User: The target is a DUF3263 domain-containing protein from Mycolicibacterium: MRLDWYDREILTFVLDRTPRSEPPNEESFSRFGIAPHRVMRRFDAVVDVFTTHQFALEESDLNLVQRAAEFHQRV

The starting minibinder is: SVREELIDIGRRLARGEFTDRLLRRIDRLYAREPRYPQVAFLYHSIEDAKFEPTPEAQRRHARRVGLDLLEDLAQAA

Backbone model:
Amino acid sequence: MRLDWYDREILTFVLDRTPRSEPPNEESFSRFGIAPHRVMRRFDAVVDVFTTHQFALEESDLNLVQRAAEFHQRV
Amino acid sequence: SVREELIDIGRRLARGEFTDRLLRRIDRLYAREPRYPQVAFLYHSIEDAKFEPTPEAQRRHARRVGLDLLEDLAQAA
């Protein structure tokens, strides 16, 4: 099973930012179509769904979700 | 247009509509426009509602998605 492009881009974008921060408003809407705080909420929702329900993800997506879960818990 | 369809779907969700017909409409929209960001947001957020433990919780989740979608569509213009 693979993550959809939208959720993967959200996870990747948030994880690549240093320090942890919301996207700038213009980038959030142009890239994701939603407000910055909603990008962060979608990030959290993806982590919650995929850590709670033990989906059989492909290795690269599983690693991405695991990295996101570590990021989420250290907030 | 895609934007007009998203607005109508968002309004229905915000009123508490969470029916098989509406879900199929969302599925067809996503199949047609999978790269439109708000369509992808709508589709995946509504798929998450299916994990809620009760129909009432599912409707609350769907209502929130509808309201969020409408708010962001207004700002994205």

Where do they meet?

Reply: Mainly the binder's third and fourth helices cover target Trp5, Tyr6, Phe29, Phe32 and Ile34, the charged Arg38 and Arg42, and a patch around Val49. All structures and outcomes here are computed, not measured.

User: What does R35F do?

Reply: Binder Arg35, in a loop, lies against target Trp5. Predicted affinity holds steady, so the baseline stays. Phenylalanine keeps that contact, apparently adding little.

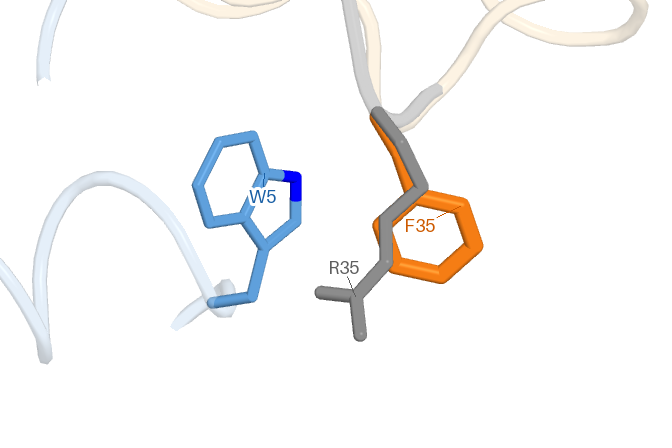
R35F beside target Trp5, with the old side chain gray, the new orange and target residues blue. The close-ups each come from a single predicted structure, whose polar contacts are dashed; the description keeps to bonds found in a majority of the models.

User: And H44W?

Reply: Binder His44, in helix 3, touches and hydrogen-bonds to target Asp4. The modelled interface improves, making this mutant the baseline. Tryptophan keeps both interactions, and its larger ring may bury more surface.

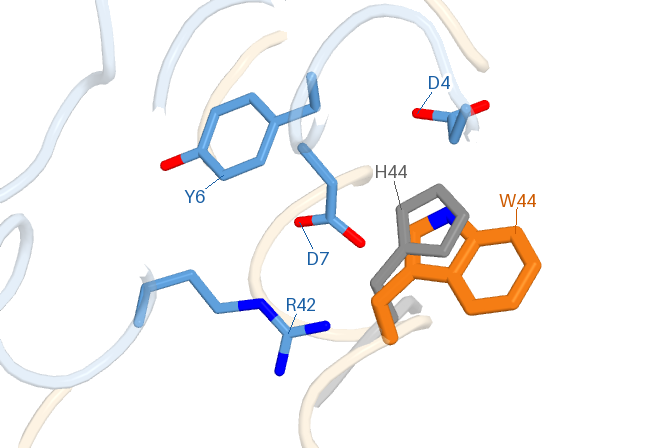
H44W among target Asp4, Tyr6, Asp7 and Arg42.

User: What about P37A?

Reply: Binder Pro37, in helix 3, rests on target Phe32. The mutant underperforms in silico and is dropped. Alanine still reaches Phe32, so the contacts don't explain it.

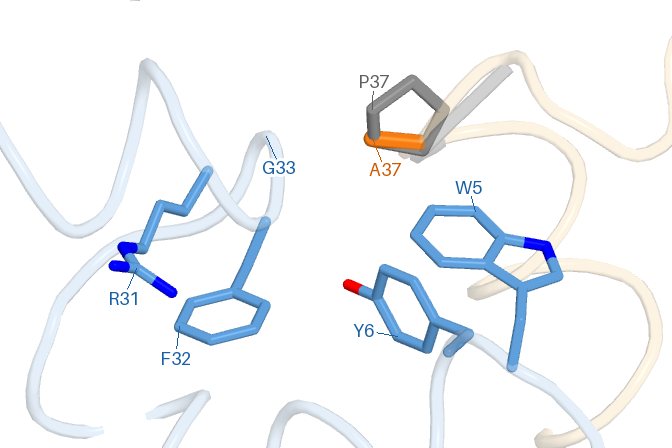
P37A near target Tyr6 and Phe32.

User: How does R35F+P37A+F41Y+A76I fare?

Reply: Binder Arg35 and Pro37 touch target Trp5 and Phe32; Phe41, in helix 3, meets target Tyr6, Ile34 and Arg38; Ala76, in the binder's tail, meets target Phe29. Predicted affinity rises, and all four swaps enter the baseline. Binder Ala37 adds target Tyr6, Tyr41 trades target Arg38 for Arg42, and the others keep their partners. No single swap can take the credit.

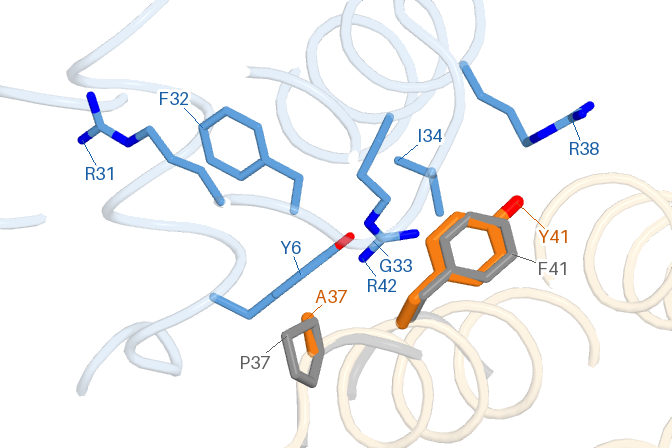
F41Y and P37A with target Tyr6, Phe32, Ile34, Arg38 and Arg42.

User: And A40L+F51S?

Reply: In helix 3, binder Ala40 sits against target Trp5 and Tyr6, and Phe51 against target Val49, His53 and Phe55. The modelled interface deteriorates sharply, so neither swap stays. No reliable binding arrangement emerges; leucine may crowd the rings, or serine may sacrifice hydrophobic contact.

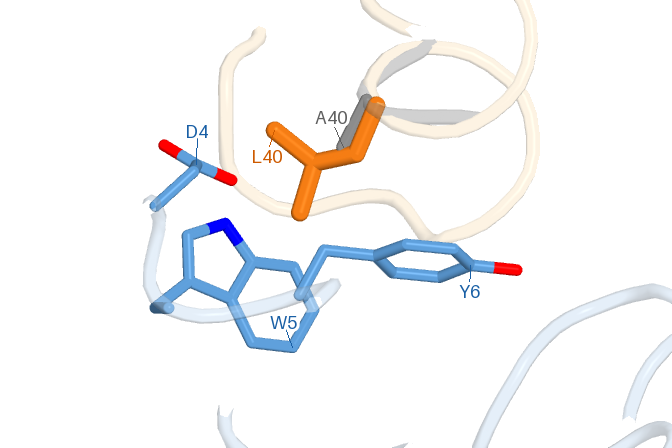
A40L overlaid on the baseline's pose, near target Asp4, Trp5 and Tyr6.

User: What happens with F35Y+A37L?

Reply: Binder Phe35 touches target Trp5, and Ala37 touches target Tyr6 and Phe32. Predicted affinity falls steeply, and the baseline stands. Binder Tyr35 keeps its partner, but Leu37 meets target Trp5, Arg31, Phe32 and Gly33, while Tyr41 loses target Arg42. Leucine's bulk may displace the helix.

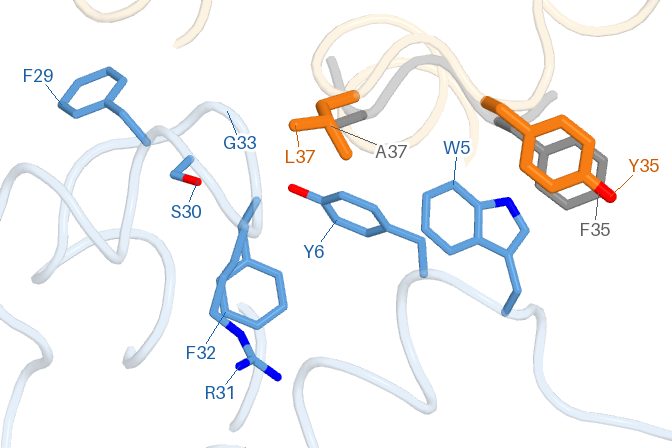
A37L and F35Y with target Trp5, Tyr6, Arg31 and Phe32.

User: What about Y30H+P34I+F35P+F51L?

Reply: Binder Tyr30, in helix 2, hydrogen-bonds to target Asp4. Loop residues Pro34 and Phe35 hold target Trp5 by a backbone hydrogen bond and packing, respectively, and Phe51 covers the target's Val49 patch. This mutant underperforms badly in silico and is discarded. Its placement is uncertain; a reshaped loop is one possible cause.

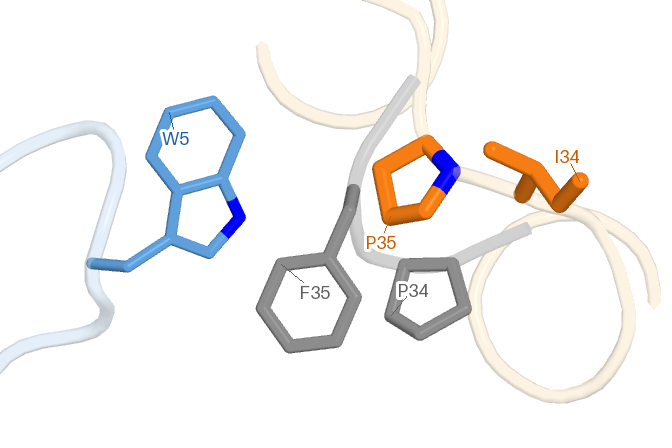
F35P and P34I overlaid on the baseline's pose, beside target Trp5.

User: And Y30M+L67A?

Reply: Binder Tyr30 bonds to target Asp4, while Leu67, in helix 4, has no consistent partner. The mutant outperforms in silico and becomes the baseline. Methionine only grazes Asp4 and alanine finds no partner, leaving the gain unexplained.

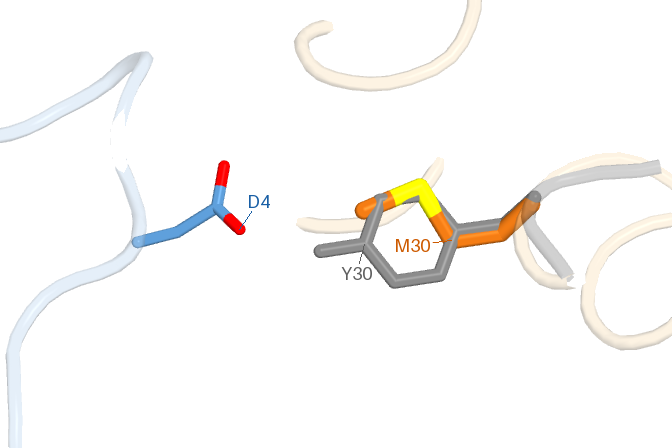
Y30M beside target Asp4.

User: What does D48Y+I76G do?

Reply: Binder Asp48, in helix 3, forms a salt bridge with target Arg42 and touches Val49; binder Ile76 meets target Phe29 and Gly33. The modelled interface improves, and both swaps carry forward. Tyrosine spans target Met1, Asp7, Arg42, Val49 and Phe50, hydrogen-bonding to Asp7, while glycine just brushes Phe29. Binder Trp44 gains target Met1 and Arg2, and binder Ser45 bonds to target Arg42. Broader packing plausibly outweighs the lost salt bridge, though neither swap appears alone.

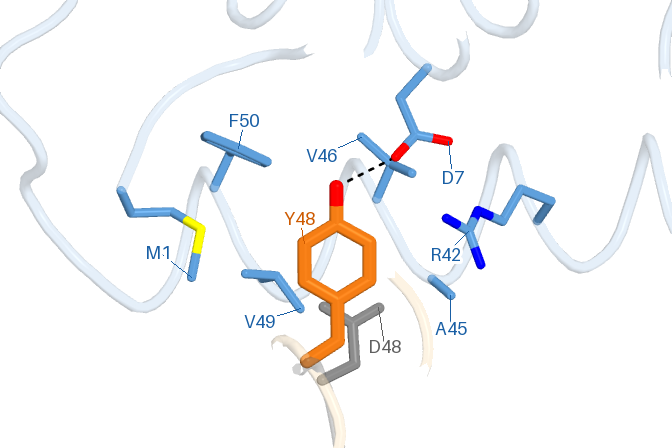
D48Y among target Met1, Asp7, Arg42, Val49 and Phe50.

User: How about Y41F+E47F?

Reply: Binder Tyr41 contacts target Tyr6, Ile34 and Arg42; Glu47, in helix 3, skims target Met1. Predicted affinity falls, so both swaps are dropped. Binder Phe41 trades target Arg42 for Arg38, and Phe47 grazes target Phe55. Binder Trp44 and Tyr48 lose target Met1, which may contribute.

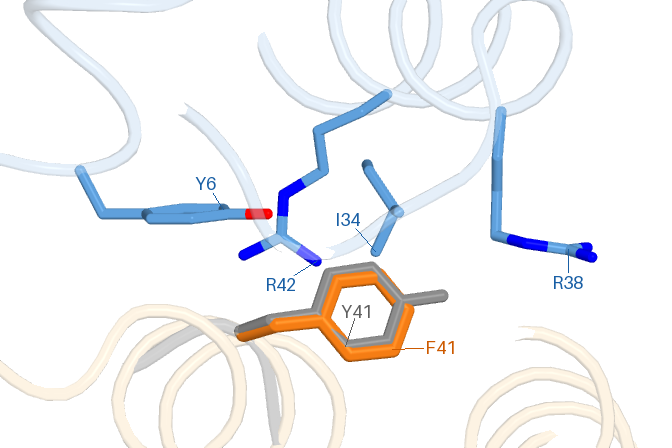
Y41F with target Tyr6, Ile34, Arg38 and Arg42.

User: And Y48F+Q75H?

Reply: Binder Tyr48 bonds to target Asp7 amid broad packing, and Gln75, in helix 4, leans on target Phe29. In silico the mutant underperforms, leaving the baseline unchanged. Histidine adds a hydrogen bond to target Asn25, but phenylalanine loses Asp7 and Met1, suggesting that the hydroxyl matters.

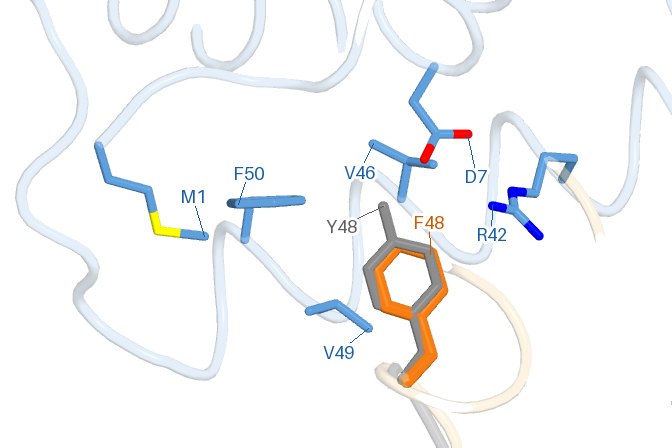
Y48F near target Met1, Asp7, Arg42 and Val46.

User: What comes of F35L+E47R?

Reply: Binder Phe35 rests on target Trp5, and Glu47 brushes target Met1. The modelled interface deteriorates severely, and the pair is discarded. With no dependable pose the cause is unclear, although arginine might be repelled by the target's arginines.

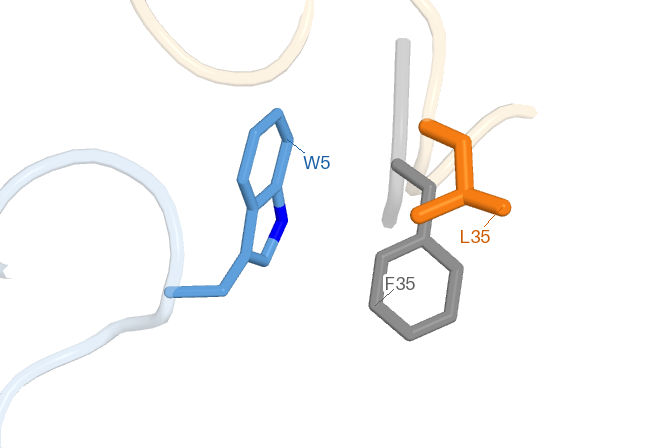
F35L beside target Trp5.

User: And F51G?

Reply: Binder Phe51 now covers target Met1, Val49, His53 and Phe55. Predicted affinity falls sharply, so phenylalanine stays. Glycine scarcely reaches His53, and binder Ala37 and Trp44 also lose contacts. The ring probably anchors this end of the helix.

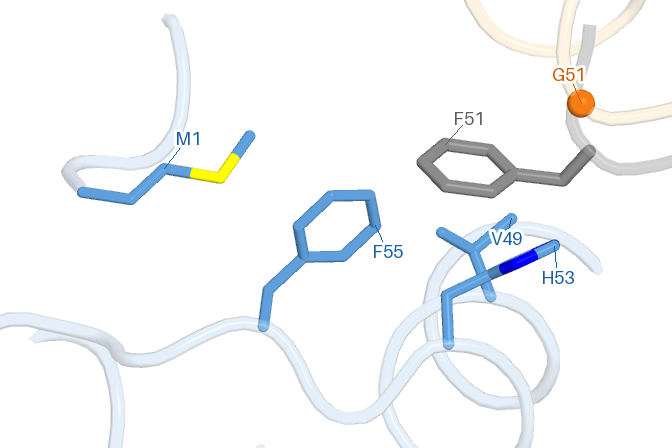
F51G with target Met1, Val49, His53 and Phe55.

User: What about D72N?

Reply: Binder Asp72, in helix 4, touches target Phe29 and Ile34, hydrogen-bonds to Ala35's backbone and forms a salt bridge with Arg38. The mutant underperforms heavily in silico and is dropped. It cannot be placed reliably. Asparagine is similar in size but neutral, so the charge likely matters.

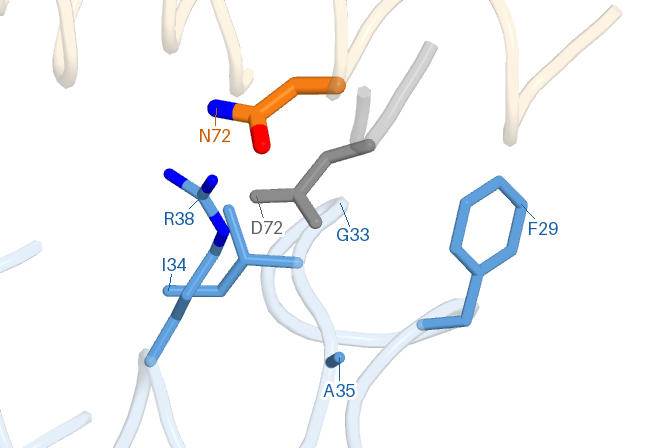
D72N among target Phe29, Ile34, Ala35 and Arg38.

User: How does A37G+Y48F do?

Reply: Binder Ala37 touches target Tyr6 and Phe32, and Tyr48 bonds to target Asp7. There is a large fall in predicted affinity, and the baseline holds. Glycine hardly reaches either ring, and phenylalanine again loses target Asp7 and Met1. Glycine may also loosen the helix, compounding the missing hydroxyl.

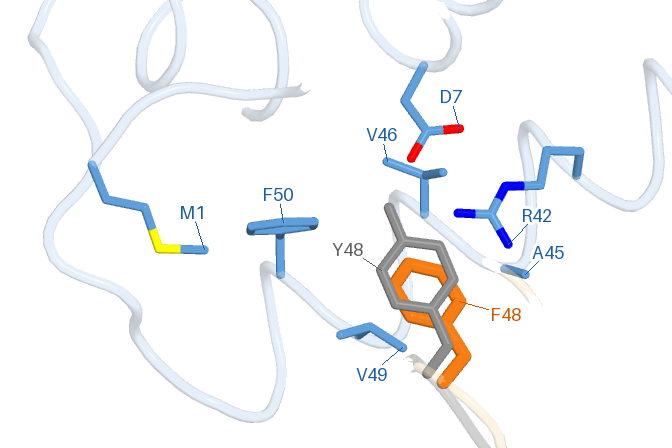
Y48F near target Asp7, Arg42, Ala45 and Val46.

User: And F35L+F51I?

Reply: Binder Phe35 meets target Trp5, and Phe51 the target's Val49 patch. The modelled interface is about as good as before, so the baseline stays. Leucine keeps target Trp5, isoleucine keeps Met1 and His53, and binder Glu47 settles against target Met1. Sizeable aliphatic side chains apparently can replace these rings.

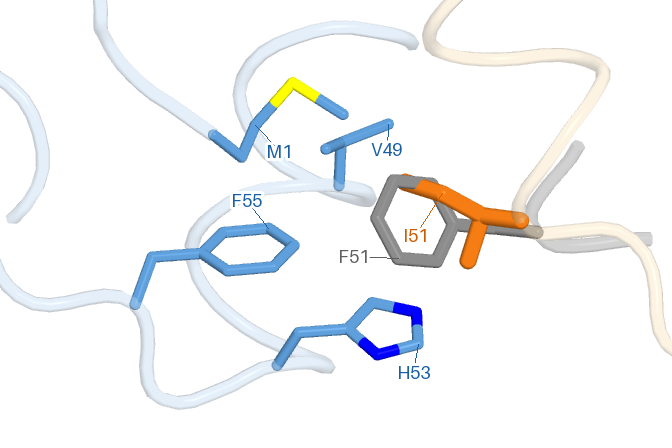
F51I with target Met1, Val49, His53 and Phe55.

User: What does E47I do?

Reply: Binder Glu47 lightly touches target Met1. The modelled interface deteriorates, and glutamate stays. Isoleucine has no lasting partner, while binder Trp44 and Tyr48 lose target Met1. Glutamate may help position the target's N-terminus.

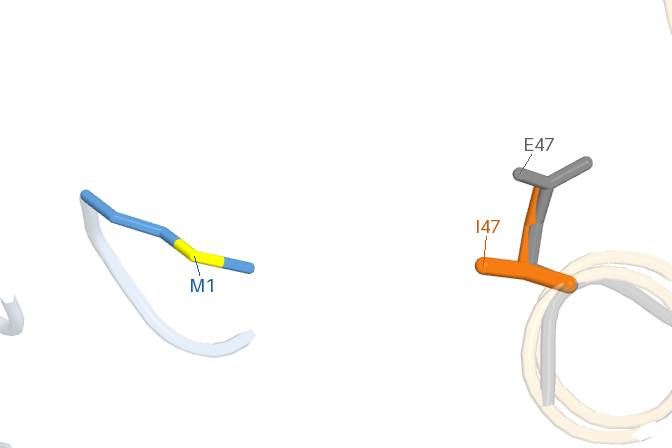
E47I beside target Met1.

User: Which design comes out best?

Reply: The one carrying Y30M+R35F+P37A+F41Y+H44W+D48Y+L67A+A76G, which far outperforms the start in silico and has a confidently predicted interface: SVREELIDIGRRLARGEFTDRLLRRIDRLMAREPFYAQVAYLYWSIEYAKFEPTPEAQRRHARRVGADLLEDLAQGA

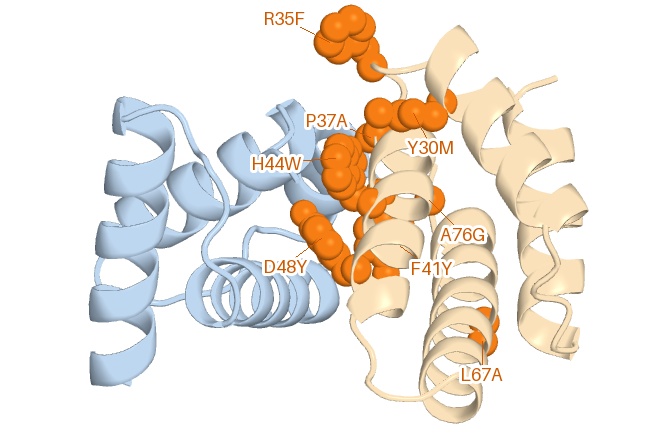
The final complex, target pale blue and binder pale orange, with side chains changed from the start as orange spheres.

User: What does this target want from a binder?

Reply: The predictions favor an aromatic face on binder helix 3: Trp44 against the target's N-terminus, Tyr48 bonding to target Asp7, probably Tyr41 against target Tyr6, and a large hydrophobic residue at 51. Alanine suits binder positions 37 and 40 in this setting, while Pro34 and a hydrophobic residue at 35 hold target Trp5. On helix 4, binder Asp68, Glu71 and Asp72 supply negative charge around target Arg38.

They disfavor neutralizing binder Asp72, stripping the side chain from 51 or replacing Glu47. Less certainly, since these swaps come in combinations, they also disfavor leucine at 37 or 40, glycine at 37 and losing the hydroxyl at 48.